Scientist: The target is a bacterial nitroreductase: MNLKELIRSRRTIHQFKDEPVSWDLVEEALELSLWAPNHKLTEPWRYISANPEQRQQLVDLAVDLKKQKESEFSETKEKALRKKLSAPAHWIFLGISKSADPRTFEEDQATMACSVQIISLVLWEKGIGTKWSTGKFSIHPETYKILDISPDEIYLMGVLFIGIPDLIPAPPKKKAPGTFW

The starting nanobody, numbered sequentially along its chain, is: QVQLQESGGGLVQAGGSLRLSCAASGGNIVLFVMAWFRQAPGKAREFAAGIRLAKGGTDYEDSVKGRFTISRDNAKNTMYLQMNSLKPEDTAVYYCAAAHLSRGRYYREPSDYDYWGKGTQVTVSS

Computed backbone of the complex, before any changes:
Amino acid sequence: MNLKELIRSRRTIHQFKDEPVSWDLVEEALELSLWAPNHKLTEPWRYISANPEQRQQLVDLAVDLKKQKESEFSETKEKALRKKLSAPAHWIFLGISKSADPRTFEEDQATMACSVQIISLVLWEKGIGTKWSTGKFSIHPETYKILDISPDEIYLMGVLFIGIPDLIPAPPKKKAPGTFW
Amino acid sequence: QVQLQESGGGLVQAGGSLRLSCAASGGNIVLFVMAWFRQAPGKAREFAAGIRLAKGGTDYEDSVKGRFTISRDNAKNTMYLQMNSLKPEDTAVYYCAAAHLSRGRYYREPSDYDYWGKGTQVTVSS
Repeated sequence: MNLKELIRSRRTIHQFKDEPVSWDLVEEALELSLWAPNHKLTEPWRYISANPEQRQQLVDLAVDLKKQKESEFSETKEKALRKKLSAPAHWIFLGISKSADPRTFEEDQATMACSVQIISLVLWEKGIGTKWSTGKFSIHPETYKILDISPDEIYLMGVLFIGIPDLIPAPPKKKAPGTFW
Repeated sequence: QVQLQESGGGLVQAGGSLRLSCAASGGNIVLFVMAWFRQAPGKAREFAAGIRLAKGGTDYEDSVKGRFTISRDNAKNTMYLQMNSLKPEDTAVYYCAAAHLSRGRYYREPSDYDYWGKGTQVTVSS
């Protein structure tokens, strides 16, 4: 698959098969992501993996947060959410080192987004899908405790779910292009 | 904070074996490079062996090649150094080191590393 085909075919995956993905493939994608542009060479990327025990705690947190927001959260909905969250082969939390300078902090967030896109394309080439989730559980104060990281040192930008696609969404319809000068 | 803790050091007769372990704790930050350095009495801290994430491979100082094997368990964020055919000149404090980023091709200098353990003593008697 050439680069243009790779870029055009990549889709965010919302439904994953409960199938393993080699950690070596994830590691390769993370290493390649360090080639993202980084304006002041701050090297802010901090990737945090979750072990099986931590993933269970995070699934519990996600369920608890849904229960707090929905007046009716049935046992059926809970089972479905737990199954959906447990299906991805890997969870990689996306963090950046904190900067006291607001412009540097903003630019560091931009380079993390570039890194995530690199990860997504590298994995997509291997038939591996991703979803960048910014749901409340992925940046919650309790998430920092579960992951044993300090909010004074690391700013979480969400979690990247990685796995084998169960359903590849159709591409969105294109809008008419704007006028260019 | 990432903390590195070495274990497995001790006293061993020449020709014997030891296995060192280095466990990373204080968060699950992905560590792209891990290495063992050693410091013999009266000498500078020197690179012994290193291992990169994924397909980055391993690197060994010439004096330990064929005798030492570095490996890592990325799921546990733990690195190992299997030391076979130990010699009295292998006597040193062994330090675990790690970097959360890959900073180039040469990971043999202490300044290339972000995190350090307190060291574990290995003593090889004749």

All structures and effects here are computed, and none has been confirmed by experiment.

True or false: with I29N+L31I+H100Y, the binder is predicted to bind less well than the starting design.

Colleague: False; it should bind far better, so this mutant becomes the parent sequence. The pose shifts. In CDR1, I29 lay against target I154, whereas N29 hydrogen-bonds to target S49 and Q54, taking over from binder N28. L31 had no steady partner, but I31 rests against target W23 and Y47 and pairs with the Y47 backbone. In CDR3, Y100 still lies against target R46, without histidine's hydrogen bond. No single replacement can take the credit.

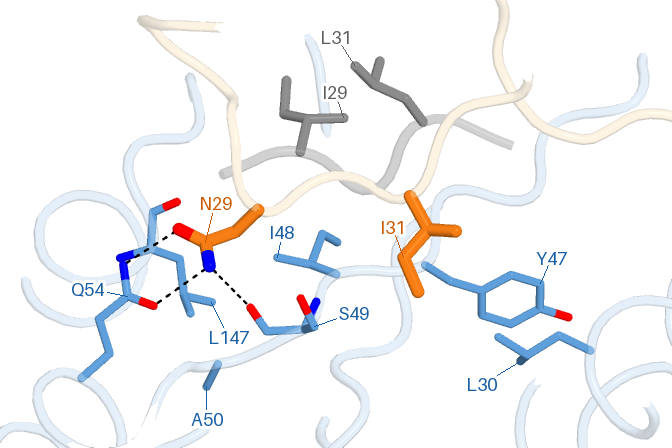
I29N+L31I near target Y47, S49 and Q54, with the old binder laid onto the new pose, old side chains gray, new ones orange and target residues blue. Here and below, any dashes link polar atoms that lie close in one sampled model; the text goes by what most predictions agree on, which may be fewer bonds.

Scientist: What affinity change is expected for Y100F+L101P+S102D?

Colleague: A large decrease. In CDR3, F100 keeps the contact with target R46, but P101 holds only target L34, where leucine also reached Y47. S102 hydrogen-bonded to target E43, and D102 puts a negative charge beside that acid. Repulsion may contribute.

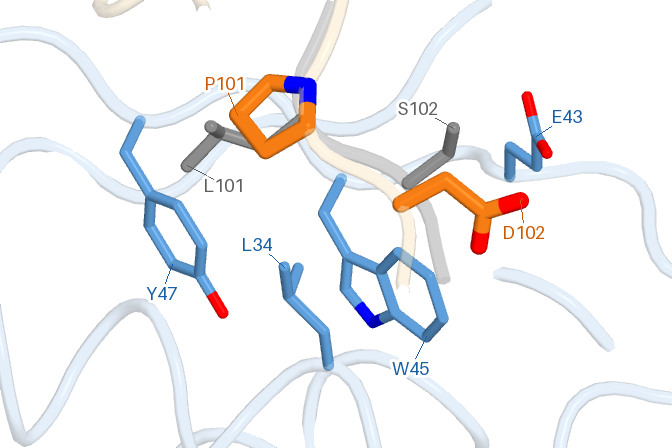
L101P+S102D near target L34, E43 and Y47.

Scientist: Would you expect S102D alone to help the binder engage?

Colleague: No, it should hinder engagement greatly. Like charges again replace the hydrogen bond to target E43, and binder R103 loses its hold on target L34 and W35. The repulsion probably unsettles this stretch of CDR3.

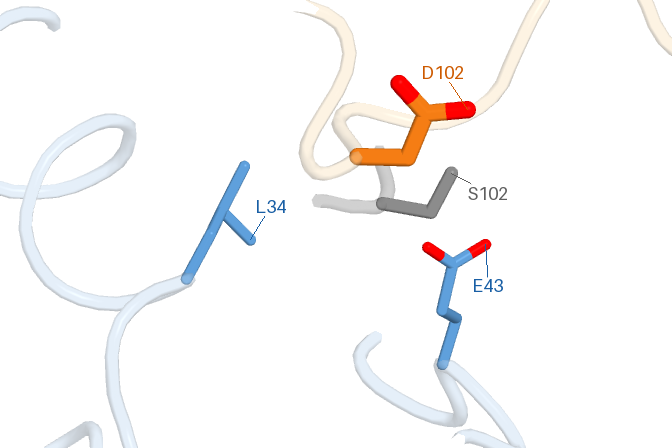
S102D near target L34 and E43.

Scientist: Up, down or flat: how does L53K affect predicted binding?

Colleague: Down, sharply. L53 in CDR2 rests against target E27, and with lysine the binder cannot be placed reliably. A positive charge might seem suited to glutamate, but leucine's nonpolar bulk may matter more on this helix.

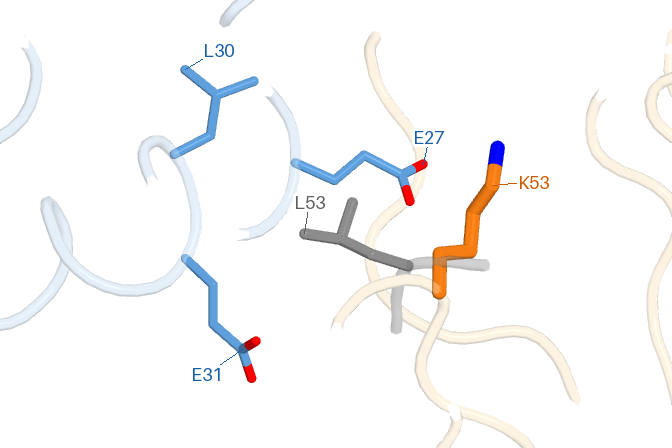
L53K near target E27, L30 and E31.

Scientist: After G26Q, is the binder predicted to attach better?

Colleague: No, about as before, and the parent sequence stays. The backbone of G26 in CDR1 hydrogen-bonded to target D148, which glutamine only grazes. Binder L53 gains contact with target L30, perhaps compensating.

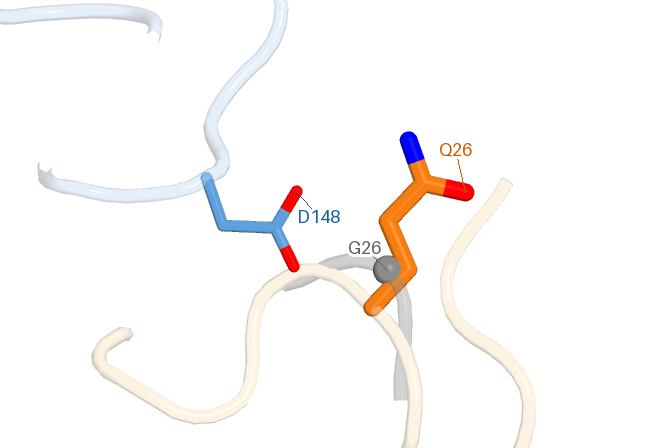
G26Q near target D148.

Scientist: True or false: K55Y weakens predicted binding relative to the parent sequence.

Colleague: True, by a lot. K55 in CDR2 has no steady partner, yet tyrosine leaves the pose uncertain. The contacts don't explain this.

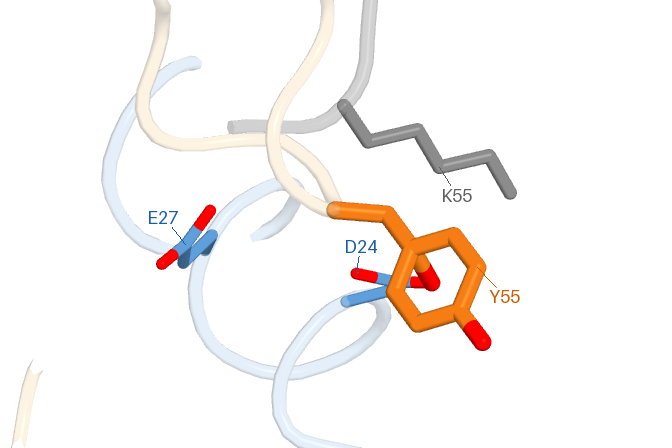
K55Y near target D24 and E27.

Scientist: What is the expected affinity change for Y100D?

Colleague: A large decrease. The ring that lay against target R46 is gone, and no dependable pose emerges. Aspartate could in principle pair with arginine, but the site seems to prefer a broad surface to a short, charged side chain.

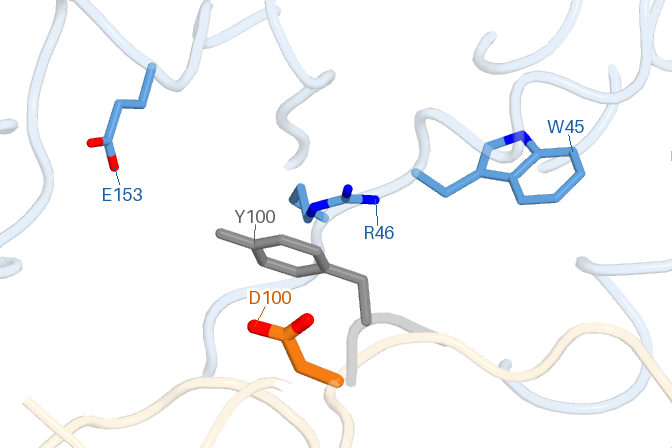
Y100D near target W45, R46 and E153.

Scientist: Should S102P help engagement?

Colleague: No, it is predicted to hinder it badly, leaving the binder's placement unresolved. Proline cannot donate serine's hydrogen bond to target E43, and it restricts the backbone. Like aspartate, it suggests that this position needs a donor.

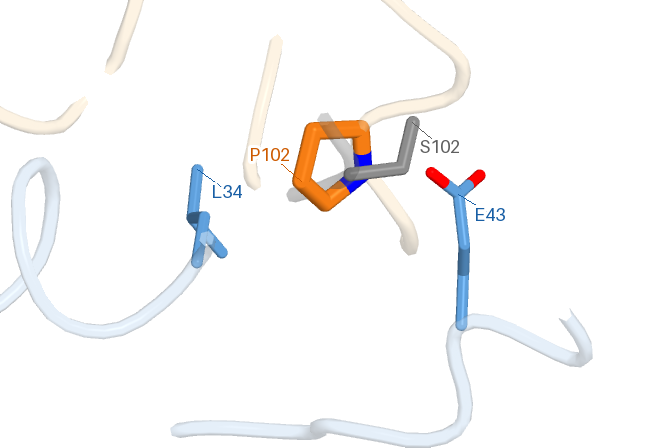
S102P near target L34 and E43, with the mutant laid onto the earlier pose.

Scientist: Up, down or flat for predicted binding with N29Y+K55R+Y115L?

Colleague: Down. Y29 trades asparagine's hydrogen bonds to target S49 and Q54 for packing against target R46, I48, I149 and I154. R55 finds no steady partner, and L115 in CDR3 loses tyrosine's faint contact with target E153. The lost hydrogen bonds are a plausible cause, though they aren't isolated here.

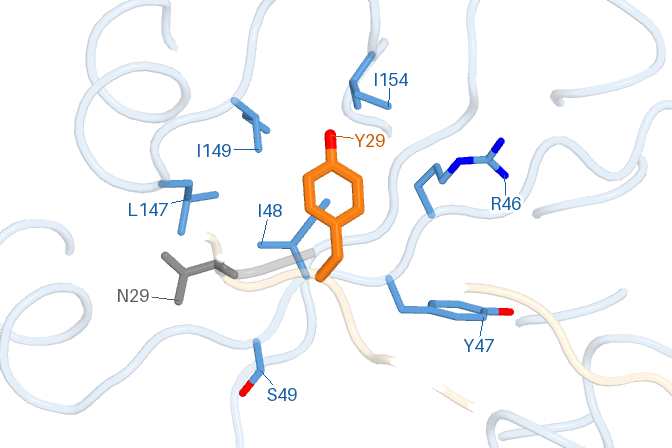
N29Y near target R46, I48, S49, I149 and I154.

Scientist: Is the L53T mutant expected to attach better?

Colleague: No, much less well. Threonine still meets target E27, while binder R103 loses a backbone hydrogen bond to target E43. That hardly explains so large a drop, though a smaller, more polar side chain may cover the helix poorly.

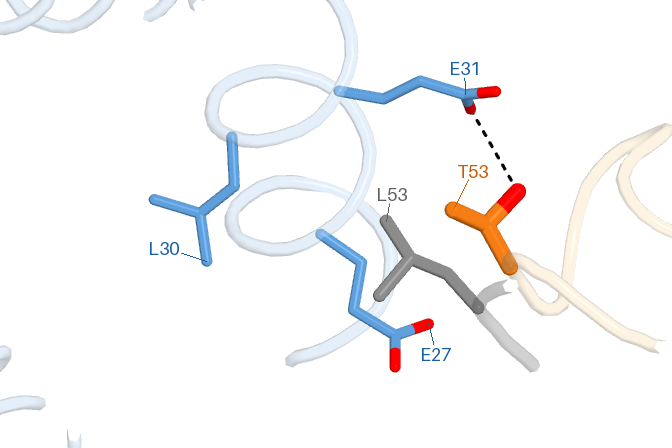
L53T near target E27, L30 and E31.

Scientist: True or false: with G26R, predicted binding falls below that of the parent sequence.

Colleague: False; it improves, and this mutant becomes the parent sequence. The contacts don't show why: R26 only brushes target D148, losing glycine's backbone hydrogen bond, and binder R103 loses its bond to target E43. Since neutral glutamine made no difference, attraction to the nearby acid is possible, but no salt bridge appears.

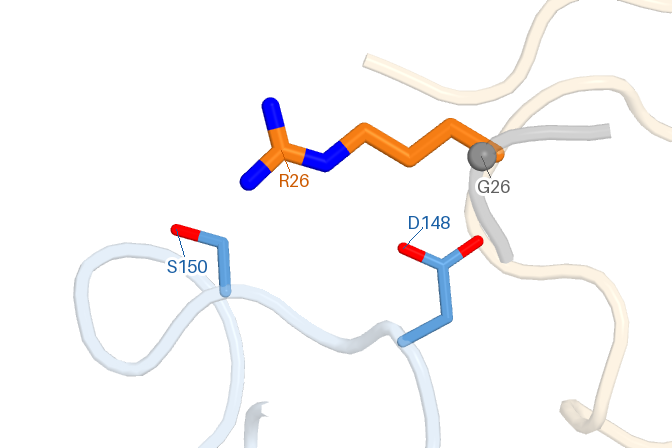
G26R near target D148 and S150.

Scientist: What affinity change is expected for N28V+L53Y+R103Y?

Colleague: A large decrease. V28 loses a marginal contact with target D148. In the current parent sequence, L53 spans target E27, L30 and E31, whereas Y53 meets W23 and E27. R103 hydrogen-bonded to the backbone of target L34 and A36 and lay against L34 and W35; tyrosine keeps only W35. Any of these losses could contribute.

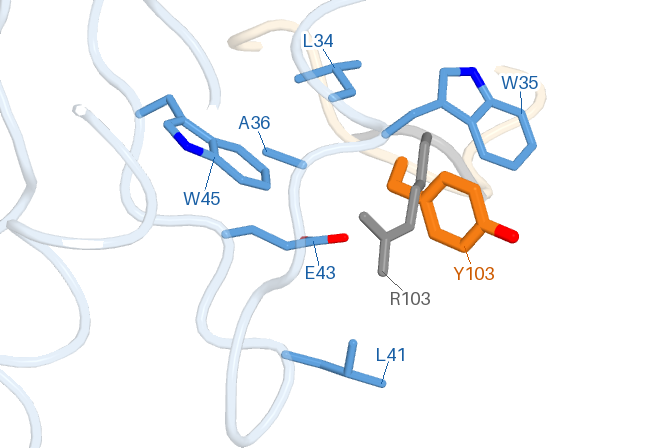
R103Y near target L34, W35 and A36.

Scientist: Would you expect G27N+N29F+L53H to help?

Colleague: No, it should hinder engagement severely. N27 loses glycine's backbone pairing with target D148. F29 swaps the hydrogen bonds to target S49 and Q54 for the patch Y29 reached, and H53 keeps only target E27. The pose shifts, with binder N28 and V30 taking over the backbone bonds to target S49 and Y47. CDR1 seems to slip back to its starting alignment.

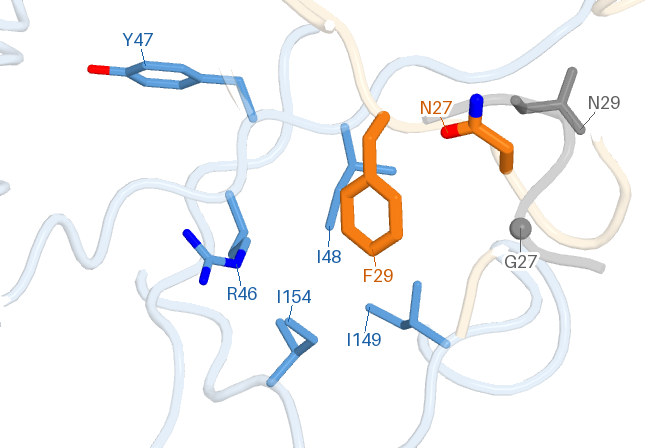
G27N+N29F near target R46, I48, I149 and I154, with the old binder laid onto the new pose.

Scientist: Up, down or flat for predicted binding with L53R+L101H+R103H?

Colleague: Far down, with no trustworthy pose. Both leucines, which contacted the target's helices and Y47, become polar, and histidine probably lacks arginine's reach to the backbone of target L34 and A36. Their shares can't be separated.

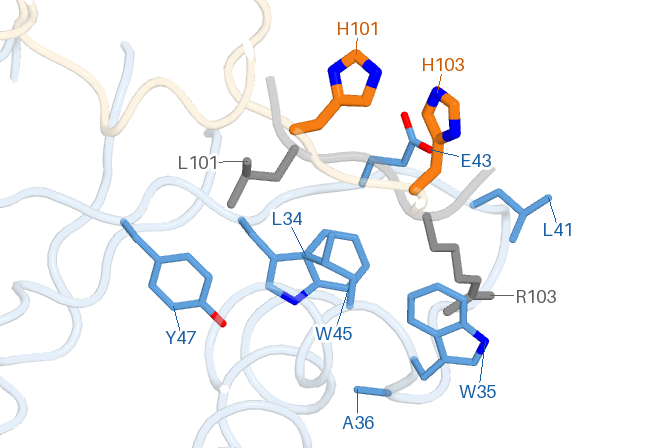
L101H+R103H near target L34, W35, A36 and Y47, with the mutant laid onto the earlier pose.

Scientist: After N29I, is the binder predicted to attach better?

Colleague: No, much less well. Restoring isoleucine removes the hydrogen bonds to target S49 and Q54, leaving only glancing contacts with target Y47, I48 and I154. The pose shifts, and binder I31 loses its backbone pairing with Y47. This isolates N29, which probably holds CDR1 in alignment.

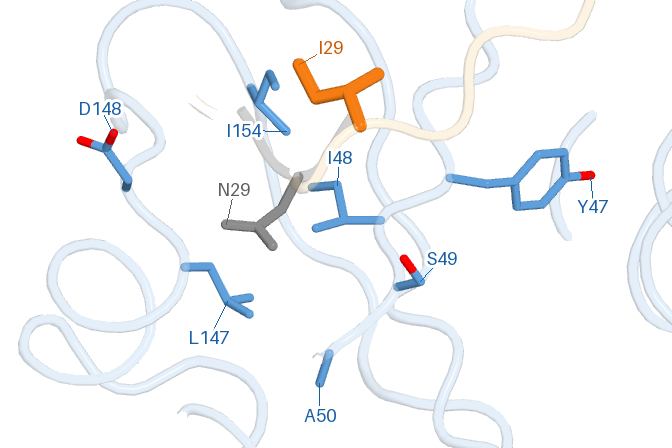
N29I near target Y47, I48, S49 and I154.

Scientist: True or false: L53V lowers predicted binding.

Colleague: True. Valine keeps target E27 but loses L30 and E31, and binder A54 loses its backbone hydrogen bond to E27. Being nonpolar seems insufficient without leucine's reach.

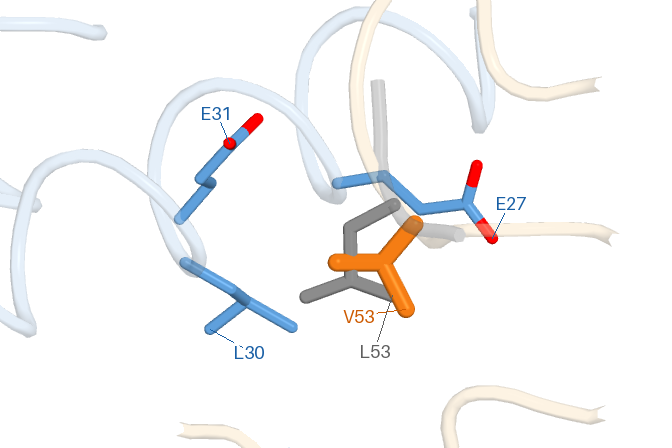
L53V near target E27, L30 and E31.

Scientist: What affinity change is expected for Y100L?

Colleague: A large decrease, and the pose becomes uncertain. With both leucine and aspartate faring poorly, the contact with target R46 probably depends on a flat aromatic ring.

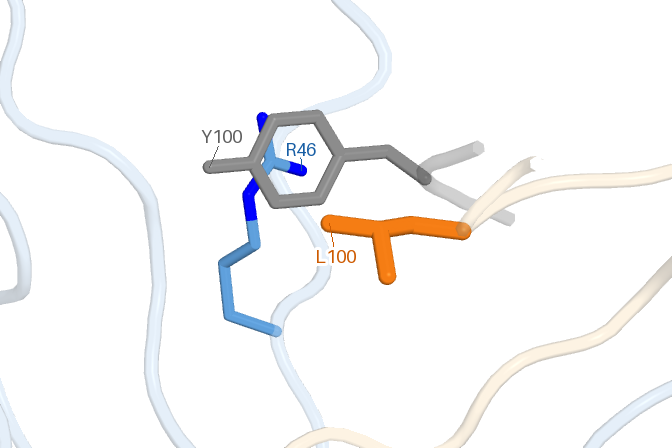
Y100L near target R46.

Scientist: Should L53I+A54P+S102D help engagement?

Colleague: No, it should hinder it greatly, and no reliable placement emerges. Isoleucine changes the shape facing target E27, L30 and E31. Proline lacks the backbone NH that A54 probably offers to E27. S102D was already costly alone, so the other two replacements can't be judged.

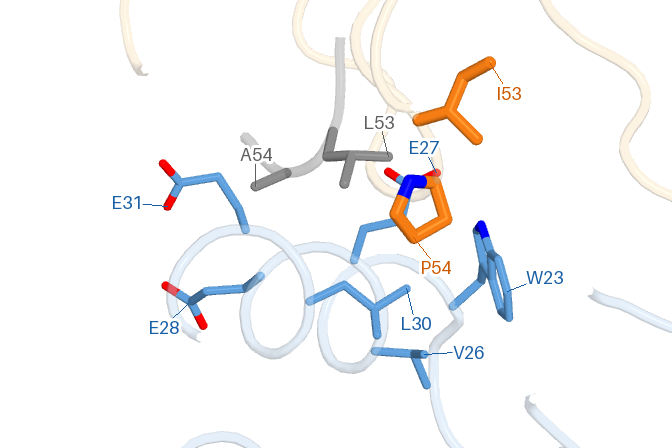
L53I+A54P near target E27, E28, L30 and E31, with the mutant laid onto the earlier pose.

Scientist: Which design is best overall?

Colleague: The one carrying G26R+I29N+L31I+H100Y. It is predicted to bind far better than the start, with moderate confidence in its interface: QVQLQESGGGLVQAGGSLRLSCAASRGNNVIFVMAWFRQAPGKAREFAAGIRLAKGGTDYEDSVKGRFTISRDNAKNTMYLQMNSLKPEDTAVYYCAAAYLSRGRYYREPSDYDYWGKGTQVTVSS

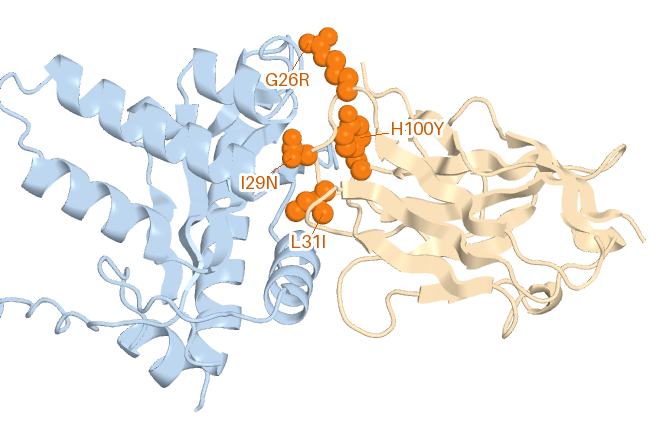
The whole final complex, with the target pale blue, the binder pale orange and side chains that differ from the start as orange spheres.

Scientist: What does this target want from a binder?

Colleague: In CDR1, the predictions favor asparagine at 29 for hydrogen bonds to target S49 and Q54. I31 against target W23 and Y47 and G27 beside target D148 add backbone pairing, though neither was tested alone. Arginine is favored at 26, for unclear reasons.

In CDR2, they favor leucine at 53 across target E27, L30 and E31, with A54 bonding to E27.

In CDR3, they favor tyrosine at 100 against target R46 and a small hydrogen-bond donor, serine, at 102 for target E43, which also forms a salt bridge with binder R105. Binder L101 and R103 cover target L34, W35 and Y47, but were only replaced in combinations.

They argue against hydrophobic residues at 29, smaller or charged ones at 53, tyrosine at 55, losing the ring at 100, and an acid or proline at 102.